Client: The target is ribonuclease D from Bacteroidota, possibly a single domain, and the binder is an 83-residue minibinder.

Target sequence: MADLIKHSRLGFDTETKPAFKRGQTHKVALMQLSTMEVCYLFRLNKIGYPDELDEIICNPDIKKIGLSLRDDFAAIRKRSDKKPQNFIDLQSFVDEYDIDDNGLQRIYAILFGKKISKNQRLSNWEASVLSEAQKNYAAMDAWACLRIYNHLISNGSE

Starting binder: EEEEEEEEENGGMSRIKISKPPRKMEDSFQEIIKKFKGKADKKSSETLKEDIKEYAKENGLDFDSDDVEIIYLALKYRQRKRN

Co-folded model of the target and the binder:
């Protein structure tokens, strides 16, 4: 937590256990906040939504970069009455940089010539123990959002 | 690669710290993009995608149709930035 508040920008993502039945929903199980060096994973299904996370999410001085944030905001509002502040949704933001609106994997590949994995996307994020593959996948997603944003704002006039 | 683990009281693996995402979580298309960089300006989208597929086959790369599309989009993006 002390490390996260030192940064003006963080990568953001969440993971939710897949719902395979009509009408079934699950609460967000994992929230990720990433610097360029370290990704922090918070298992909300185990610790709830602690005040220190809510403070970062609602802090107007810390920018959070994510992708397709509508569902994430809905999930946060189930757990807190405070409003998330200072979020950038890459899904719309990349239009300013002549990138067609695609998913995270496509945006990342377009910019960096590399493909990030989707193989843990539909895994059980409520598992009592997250696998190494799940942890690495979730960390990569949040970090990639930050990398994309930092790349675009530094190289936008190329 | 080094991963650091942080444990909180009562949760074990409830708060997890991952140092710099592992490079094993990403595959590189940079060589094939470099190979085709100058060729994207000269070919139809259909021809370019077919050439990408043939390159992958010749080099034993296990590309699916989504991989080919991703490489194509990356090439077109770089073409637009040059123009």
């Amino acid at each position: 937590m002390a490390d996260l508040i030192k940064h003006s920008r963080l990568g953001f993502d969440t993971e939710t256990k897949p719902a395979f039945k009509r009408g079934q929903t699950h609460k967000v199980a994992l929230m990720q906040l990433s610097t360029m060096e370290v990704c922090y994973l918070f298992r909300l299904n185990k610790i709830g939504y602690p005040d220190e996370l809510d403070e970062i999410i609602c802090n107007p001085d810390i920018k959070k970069i994510g992708l397709s944030l509508r569902d994430d905001f809905a999930a946060i509002r189930k757990r807190s009455d405070k409003k998330p502040q200072n979020f950038i949704d890459l899904q719309s933001f990349v239009d300013e940089y002549d990138i067609d609106d695609n998913g995270l994997q496509r945006i990342y590949a377009i910019l960096f010539g590399k493909k990030i994995s989707k193989n843990q996307r539909l895994s059980n994020w409520e598992a009592s123990v997250l696998s190494e593959a799940q942890k690495n996948y979730a960390a990569m997603d949040a970090w990639a959002c930050l990398r994309i944003y930092n790349h675009l704002i530094s190289n936008g006039s190329e | 690669e080094e991963e650091e683990e942080e444990e909180e009281e009562n949760g074990g693996m409830s708060r997890i710290k991952i140092s710099k995402p592992p490079r094993k979580m990403e595959d590189s298309f940079q060589e094939i993009i470099k190979k085709f960089k100058g060729k994207a300006d000269k070919k139809s989208s259909e021809t370019l995608k077919e050439d990408i597929k043939e390159y992958a086959k010749e080099n034993g790369l296990d590309f699916d149709s989504d991989d080919v599309e991703i490489i194509y989009l990356a090439l077109k993006y770089r073409q637009r930035k040059r123009n």

What is the site like?

Consultant: It spans the target's strand from Val38 to Arg43, a second strand around Lys115, and helices bearing Ile110 and Trp143. All structures and binding effects here are model predictions, and experiments might disagree.

Client: The starting binder is our parent sequence. Its Ser14 makes a backbone hydrogen bond with target Arg43, and Tyr77 rests on target Ile99, Ile110 and Leu111. Will Ser14 to Trp with Tyr77 to Leu engage the target more strongly?

Consultant: No, less strongly, the prediction says, with no reliable pose. Tryptophan may be too bulky, or leucine may cover that hydrophobic patch poorly.

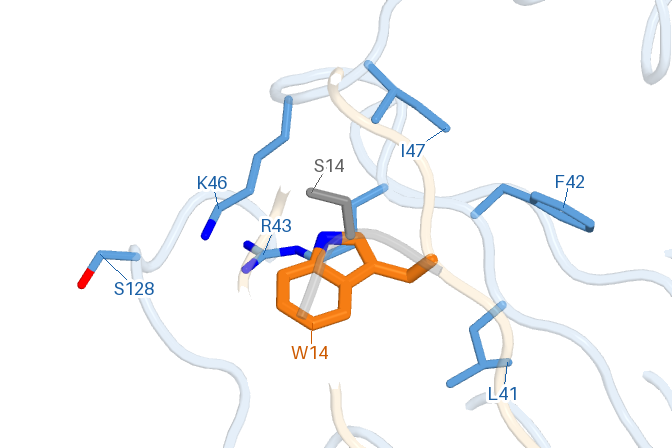
Ser14 to Trp near target Leu41 and Arg43, with the old side chain gray, the new orange and target residues blue. Each close-up shows one of several predicted models, with close polar atoms joined by dashes; the discussion ignores those that don't recur across predictions.

Client: Binder Arg15 pairs with target Glu52, while Gln30 and Arg78 hydrogen-bond to the target backbone between Ile110 and Gly113. Is Arg15 to Asp, Gln30 to Arg and Arg78 to Lys a gain, a loss or neutral?

Consultant: A predicted loss, with the placement uncertain. Aspartate could repel Glu52, and lysine offers fewer hydrogen bonds than arginine.

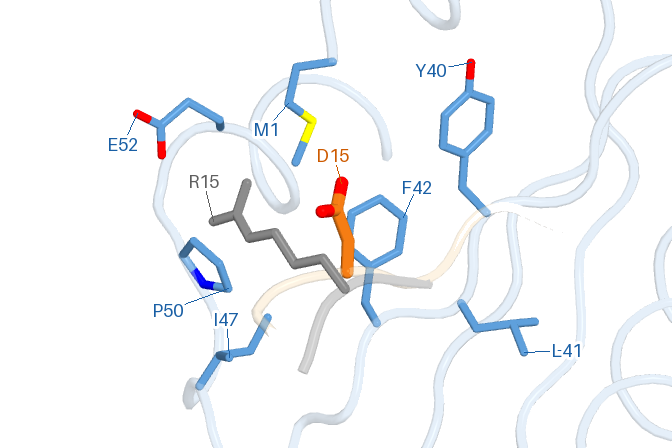
Arg15 to Asp near target Tyr40 and Glu52.

Client: Binder Glu26 bonds with target Tyr108 and Lys114, and Asp27 pairs backbones with target Lys115. How do Glu26 to Arg, Asp27 to Glu and Arg78 to Glu change binding?

Consultant: They are expected to erode it, and no dependable pose emerges. Both charge reversals are suspects: Arg26 would face a lysine, and Glu78 cannot donate Arg78's hydrogen bonds.

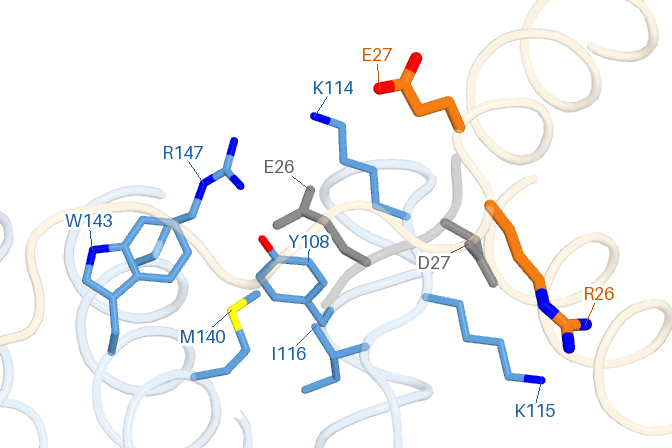
Glu26 to Arg and Asp27 to Glu near target Tyr108, Lys114 and Lys115.

Client: Binder Ile16 and Ile18 pair backbones with target Leu41 and Cys39, respectively. Would changing both to Met be a gain or a loss?

Consultant: Neither, as modelled, so the parent sequence stays. The pairing slides to target Cys39 and Glu37, and Met18 reaches target Trp143, apparently trading one fit for a comparable one.

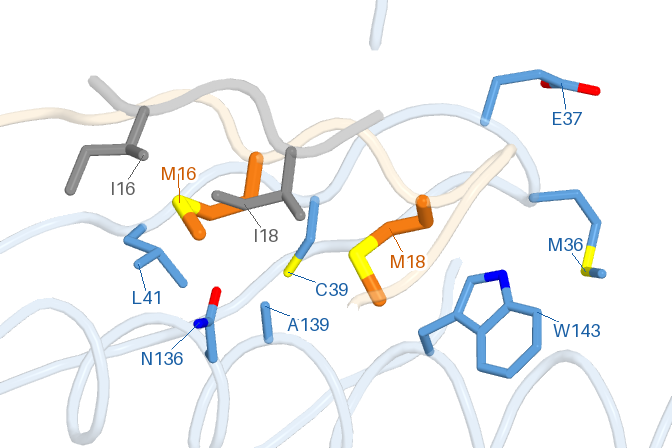
Ile16 to Met and Ile18 to Met near target Cys39, Leu41 and Trp143.

Client: Binder Glu5 has no steady contact, and Met25 lies against target Ser117, Asn136 and Tyr137. Will Glu5 to Pro, Met25 to Ile and Glu26 to Pro strengthen engagement?

Consultant: No, weaker binding is predicted, without a trustworthy pose. Proline would remove Glu26's salt bridge and may distort its strand.

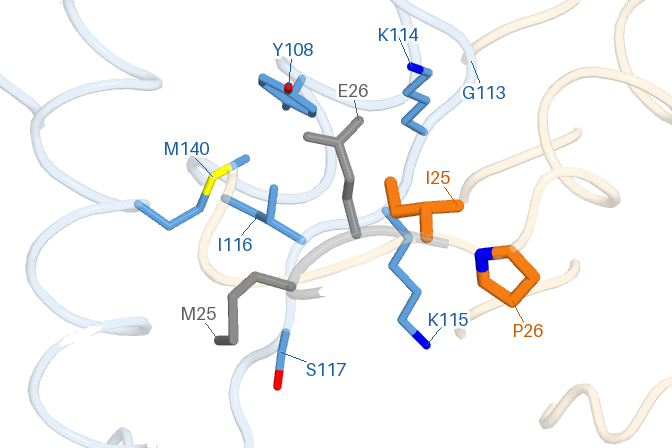
Met25 to Ile and Glu26 to Pro near target Lys114 and Ser117.

Client: Binder Ile18 touches target Leu41 and Ala139, and Phe29 leans on target Lys115. How would you label Ile18 to Met with Phe29 to Tyr?

Consultant: Neutral in the prediction, so neither is kept. Met18 again reaches target Trp143 and Tyr29 adds target Ala109, but extra contact need not bring extra affinity.

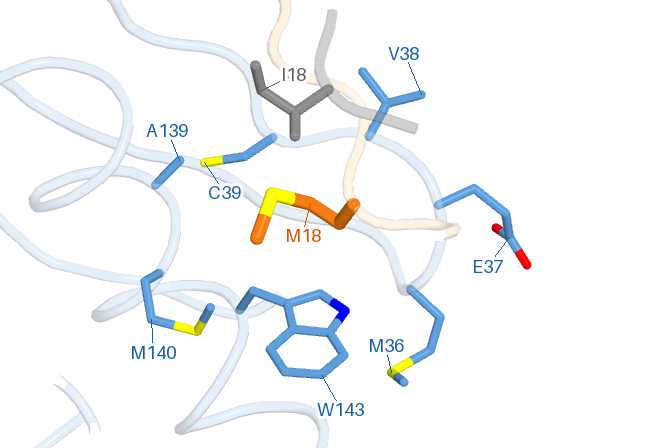
Ile18 to Met near target Glu37, Ala139 and Trp143.

Client: Binder Ser14 adjoins target Arg43, and Ile33 grazes target Gly113. What do Ser14 to Glu and Ile33 to Thr do?

Consultant: They lower predicted binding and leave the pose unresolved. Charge may suit position 14 poorly, or threonine may loosen the binder's helix.

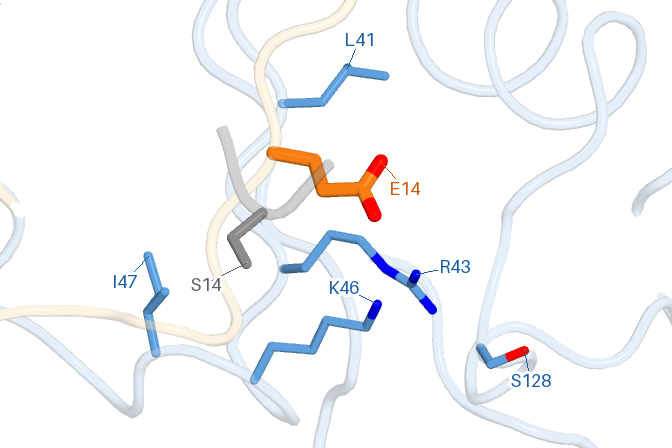
Ser14 to Glu near target Leu41 and Arg43.

Client: Binder Lys17 lies on target Val38 and Tyr40, Asp66 pairs with target Arg106, and Ala74 brushes target Ala109 and Ile110. Gain or loss for Lys17 to Pro, Glu26 to Val, Asp66 to Ala and Ala74 to Glu?

Consultant: A computed loss, with no convincing pose. Removing the salt bridges of Glu26 and Asp66 could explain it, as could proline in a pairing strand.

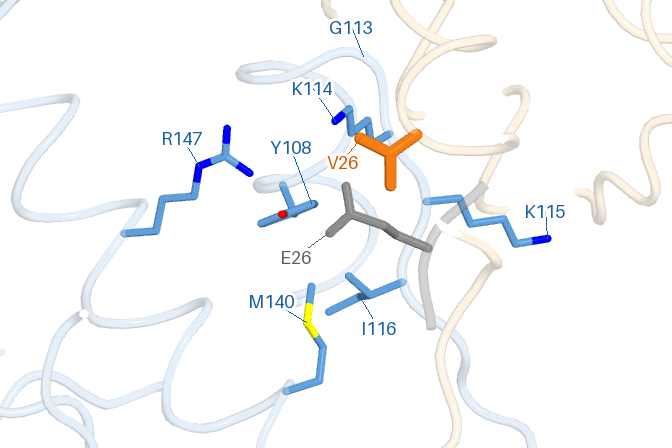
Glu26 to Val near target Tyr108, Lys114 and Arg147.

Client: Binder Pro22 touches target Asn136, Asp27 and Phe29 meet target Lys115, and Lys35 has no regular partner. Will Pro22 to Arg, Asp27 to His, Phe29 to Tyr and Lys35 to Val bind more strongly?

Consultant: Yes, by prediction, and this becomes the parent sequence. His27 keeps the backbone bond, Tyr29 adds target Ala109, and binder Asp66 gains target Lys115. Arg22 and Val35 make no steady contact, and Tyr29 appeared in a neutral candidate, so the cause is unclear.

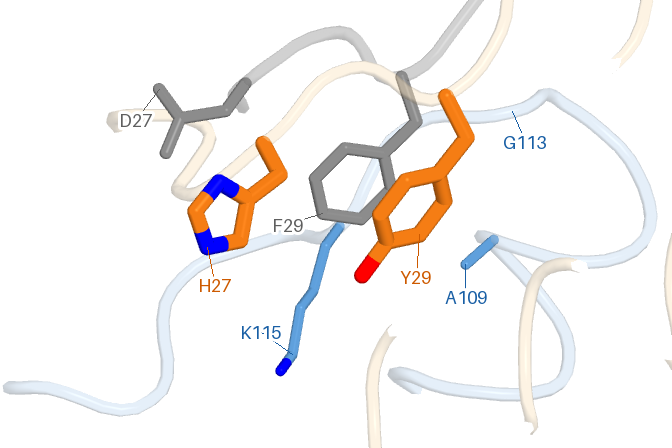
Phe29 to Tyr and Asp27 to His near target Ala109, Gly113 and Lys115.

Client: Binder Met13 has no lasting contact, and Asp67 forms a salt bridge with target Lys115. Are Met13 to Trp and Asp67 to Glu a gain, a loss or neutral?

Consultant: A modelled loss. Trp13 reaches target Tyr40 and Phe42, but Glu67 only skims Lys115 and binder Asp66 loses its salt bridges, which probably outweighs the new packing.

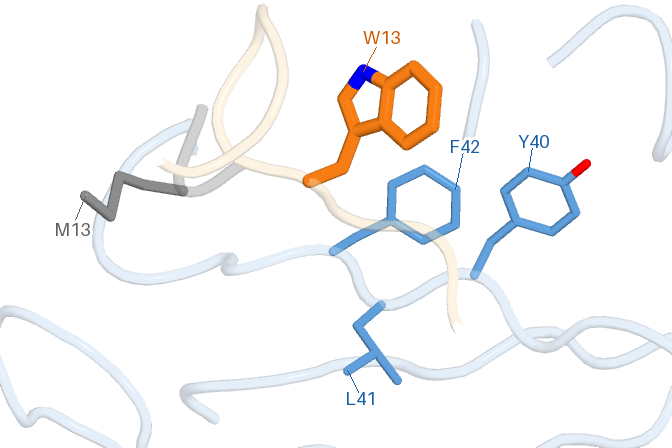
Met13 to Trp near target Tyr40 and Phe42.

Client: In this parent, Glu26 just brushes target Lys115, Gln30 and Ile33 sit by target Gly113, and Arg78 bonds to target Ile110 and Leu111. How do Glu26 to Arg, Gln30 to Glu, Ile33 to Thr and Arg78 to Asn affect binding?

Consultant: They erode it sharply in the prediction, leaving no credible pose. Asparagine may be too short to replace Arg78, and Arg26 adds positive charge near target lysines.

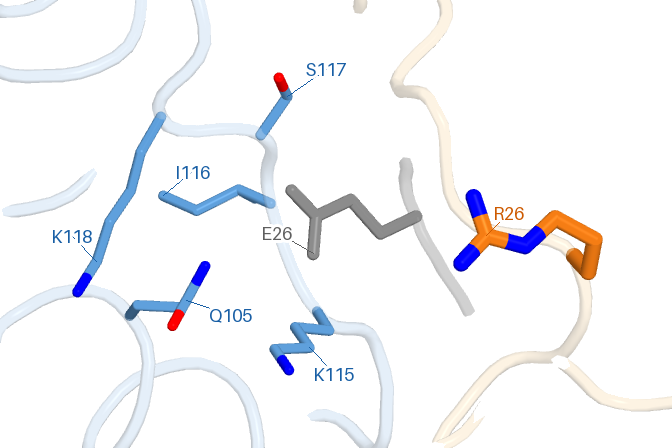
Glu26 to Arg near target Lys115 and Lys118.

Client: Binder Met13 still lacks a partner, Ile16 touches target Leu41 and Lys135, and Gln30 bonds to target Phe112's backbone. Would Met13 to Ile, Ile16 to Met and Gln30 to Leu be a gain or a loss?

Consultant: A predicted gain, and all join the parent sequence. Ile13 meets target Phe42 and Ile47, while Met16 and Leu30 pair backbones with target Cys39 and Gly113. Better hydrophobic coverage plausibly helps, though no mutation is isolated.

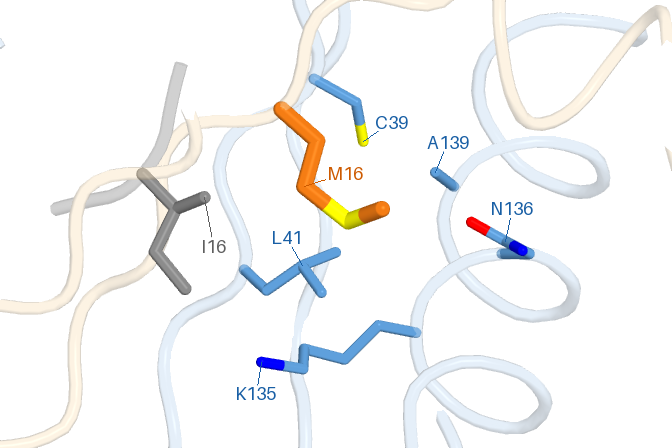
Ile16 to Met near target Cys39, Leu41 and Lys135.

Client: Binder Glu9 and Glu69 graze target Lys135 and Arg106, respectively, and Ile18 now touches target Glu37, Ala139 and Trp143. Will Glu9 to Lys, Ile18 to Met and Glu69 to Met tighten binding?

Consultant: No, it is expected to weaken. Met18 spreads further, but binder Lys20 loses target Glu132 and Arg22 loses Trp143. Earlier Met18 candidates were neutral, so removing acids near positive target residues may matter more.

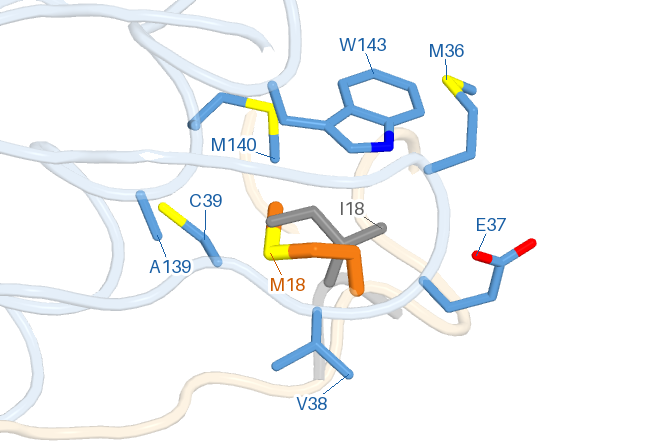
Ile18 to Met near target Val38, Cys39 and Trp143.

Client: Binder Ser14 now pairs with target Leu41, and Ile70 rests on target Arg106. How would you label Ser14 to Ile with Ile70 to Gln?

Consultant: A large predicted gain, giving a new parent sequence. Ile14 keeps Leu41 and adds target Lys135, while Gln70 spans target Gln105, Arg106 and Ala109. A compact, strand-favoring hydrophobe may suit position 14, and glutamine the partly polar helix face, but the credit cannot be divided.

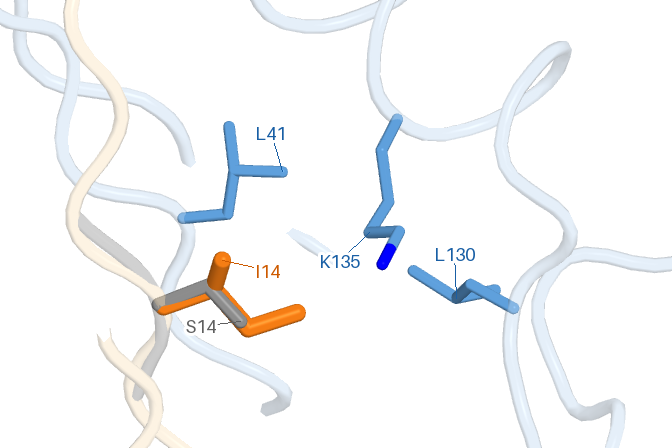
Ser14 to Ile near target Leu41, Leu130 and Lys135.

Client: Binder Arg22 now lies on target Met140 and Trp143, Asp66 pairs with target Lys118, and Ser28 and Glu69 make only glancing contact. What follows from Arg22 to Lys, Ser28 to Gly, Asp66 to Lys and Glu69 to Gly?

Consultant: Computed binding falls steeply and the pose shifts. Lys22 makes no steady contact, and Lys66 forfeits the salt bridge. The glycines may also destabilize the binder.

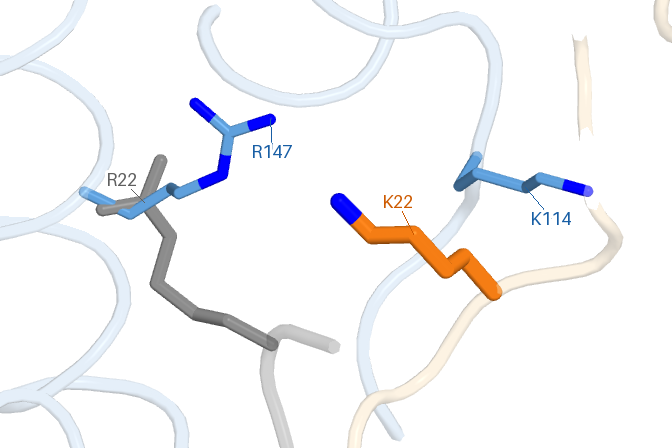
Arg22 to Lys near target Lys114 and Arg147.

Client: Binder Ile18 and Arg22 share target Trp143, while Tyr29 and Gln70 share target Ala109. Gain or loss for Ile18 to Leu, Arg22 to Leu, Tyr29 to Glu and Gln70 to Val?

Consultant: A large modelled loss, with no reliable placement. Losing Tyr29's ring and Gln70's reach could undo packing around Ala109, though the leucines may contribute.

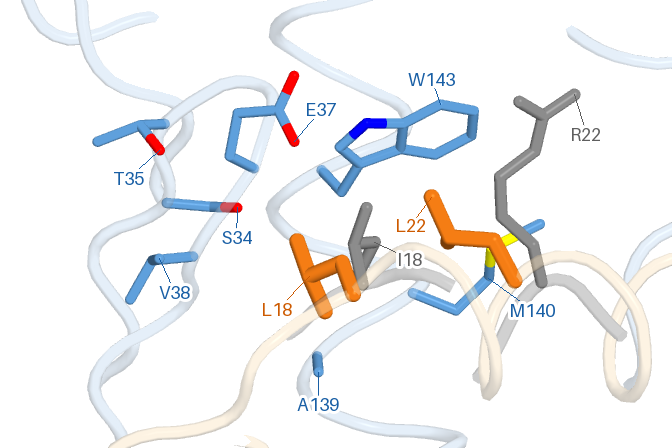
Ile18 to Leu and Arg22 to Leu near target Ala139, Met140 and Trp143.

Client: Which design is best overall?

Consultant: The candidate that added Ile14 and Gln70. It has a confident modelled interface and far stronger predicted binding than the start.

Final binder: EEEEEEEEENGGIIRMKISKPRRKMEHSYLEIIKVFKGKADKKSSETLKEDIKEYAKENGLDFDSDDVEQIYLALKYRQRKRN

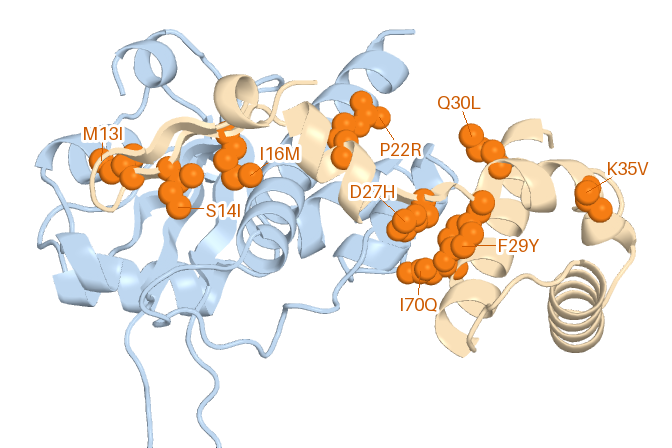
The final complex, with the target pale blue, the binder pale orange and side chains differing from the start as orange spheres.

Client: What does this target want from a binder?

Consultant: The predictions favor backbone pairing along both target strands, with hydrophobic binder residues at 13, 14, 16 and 18 covering target Phe42, Leu41 and Trp143. They favor aromatics at binder positions 29 and 77, glutamine at 70, and Arg78 bonding to the target backbone. Acids at 26, 66 and 67 complement the target's lysines.

Candidates that remove those acids, replace Arg78, put proline in pairing strands, or place tryptophan or glutamate at 14 fare worse in the predictions. Since every candidate combines mutations, these preferences remain inferences.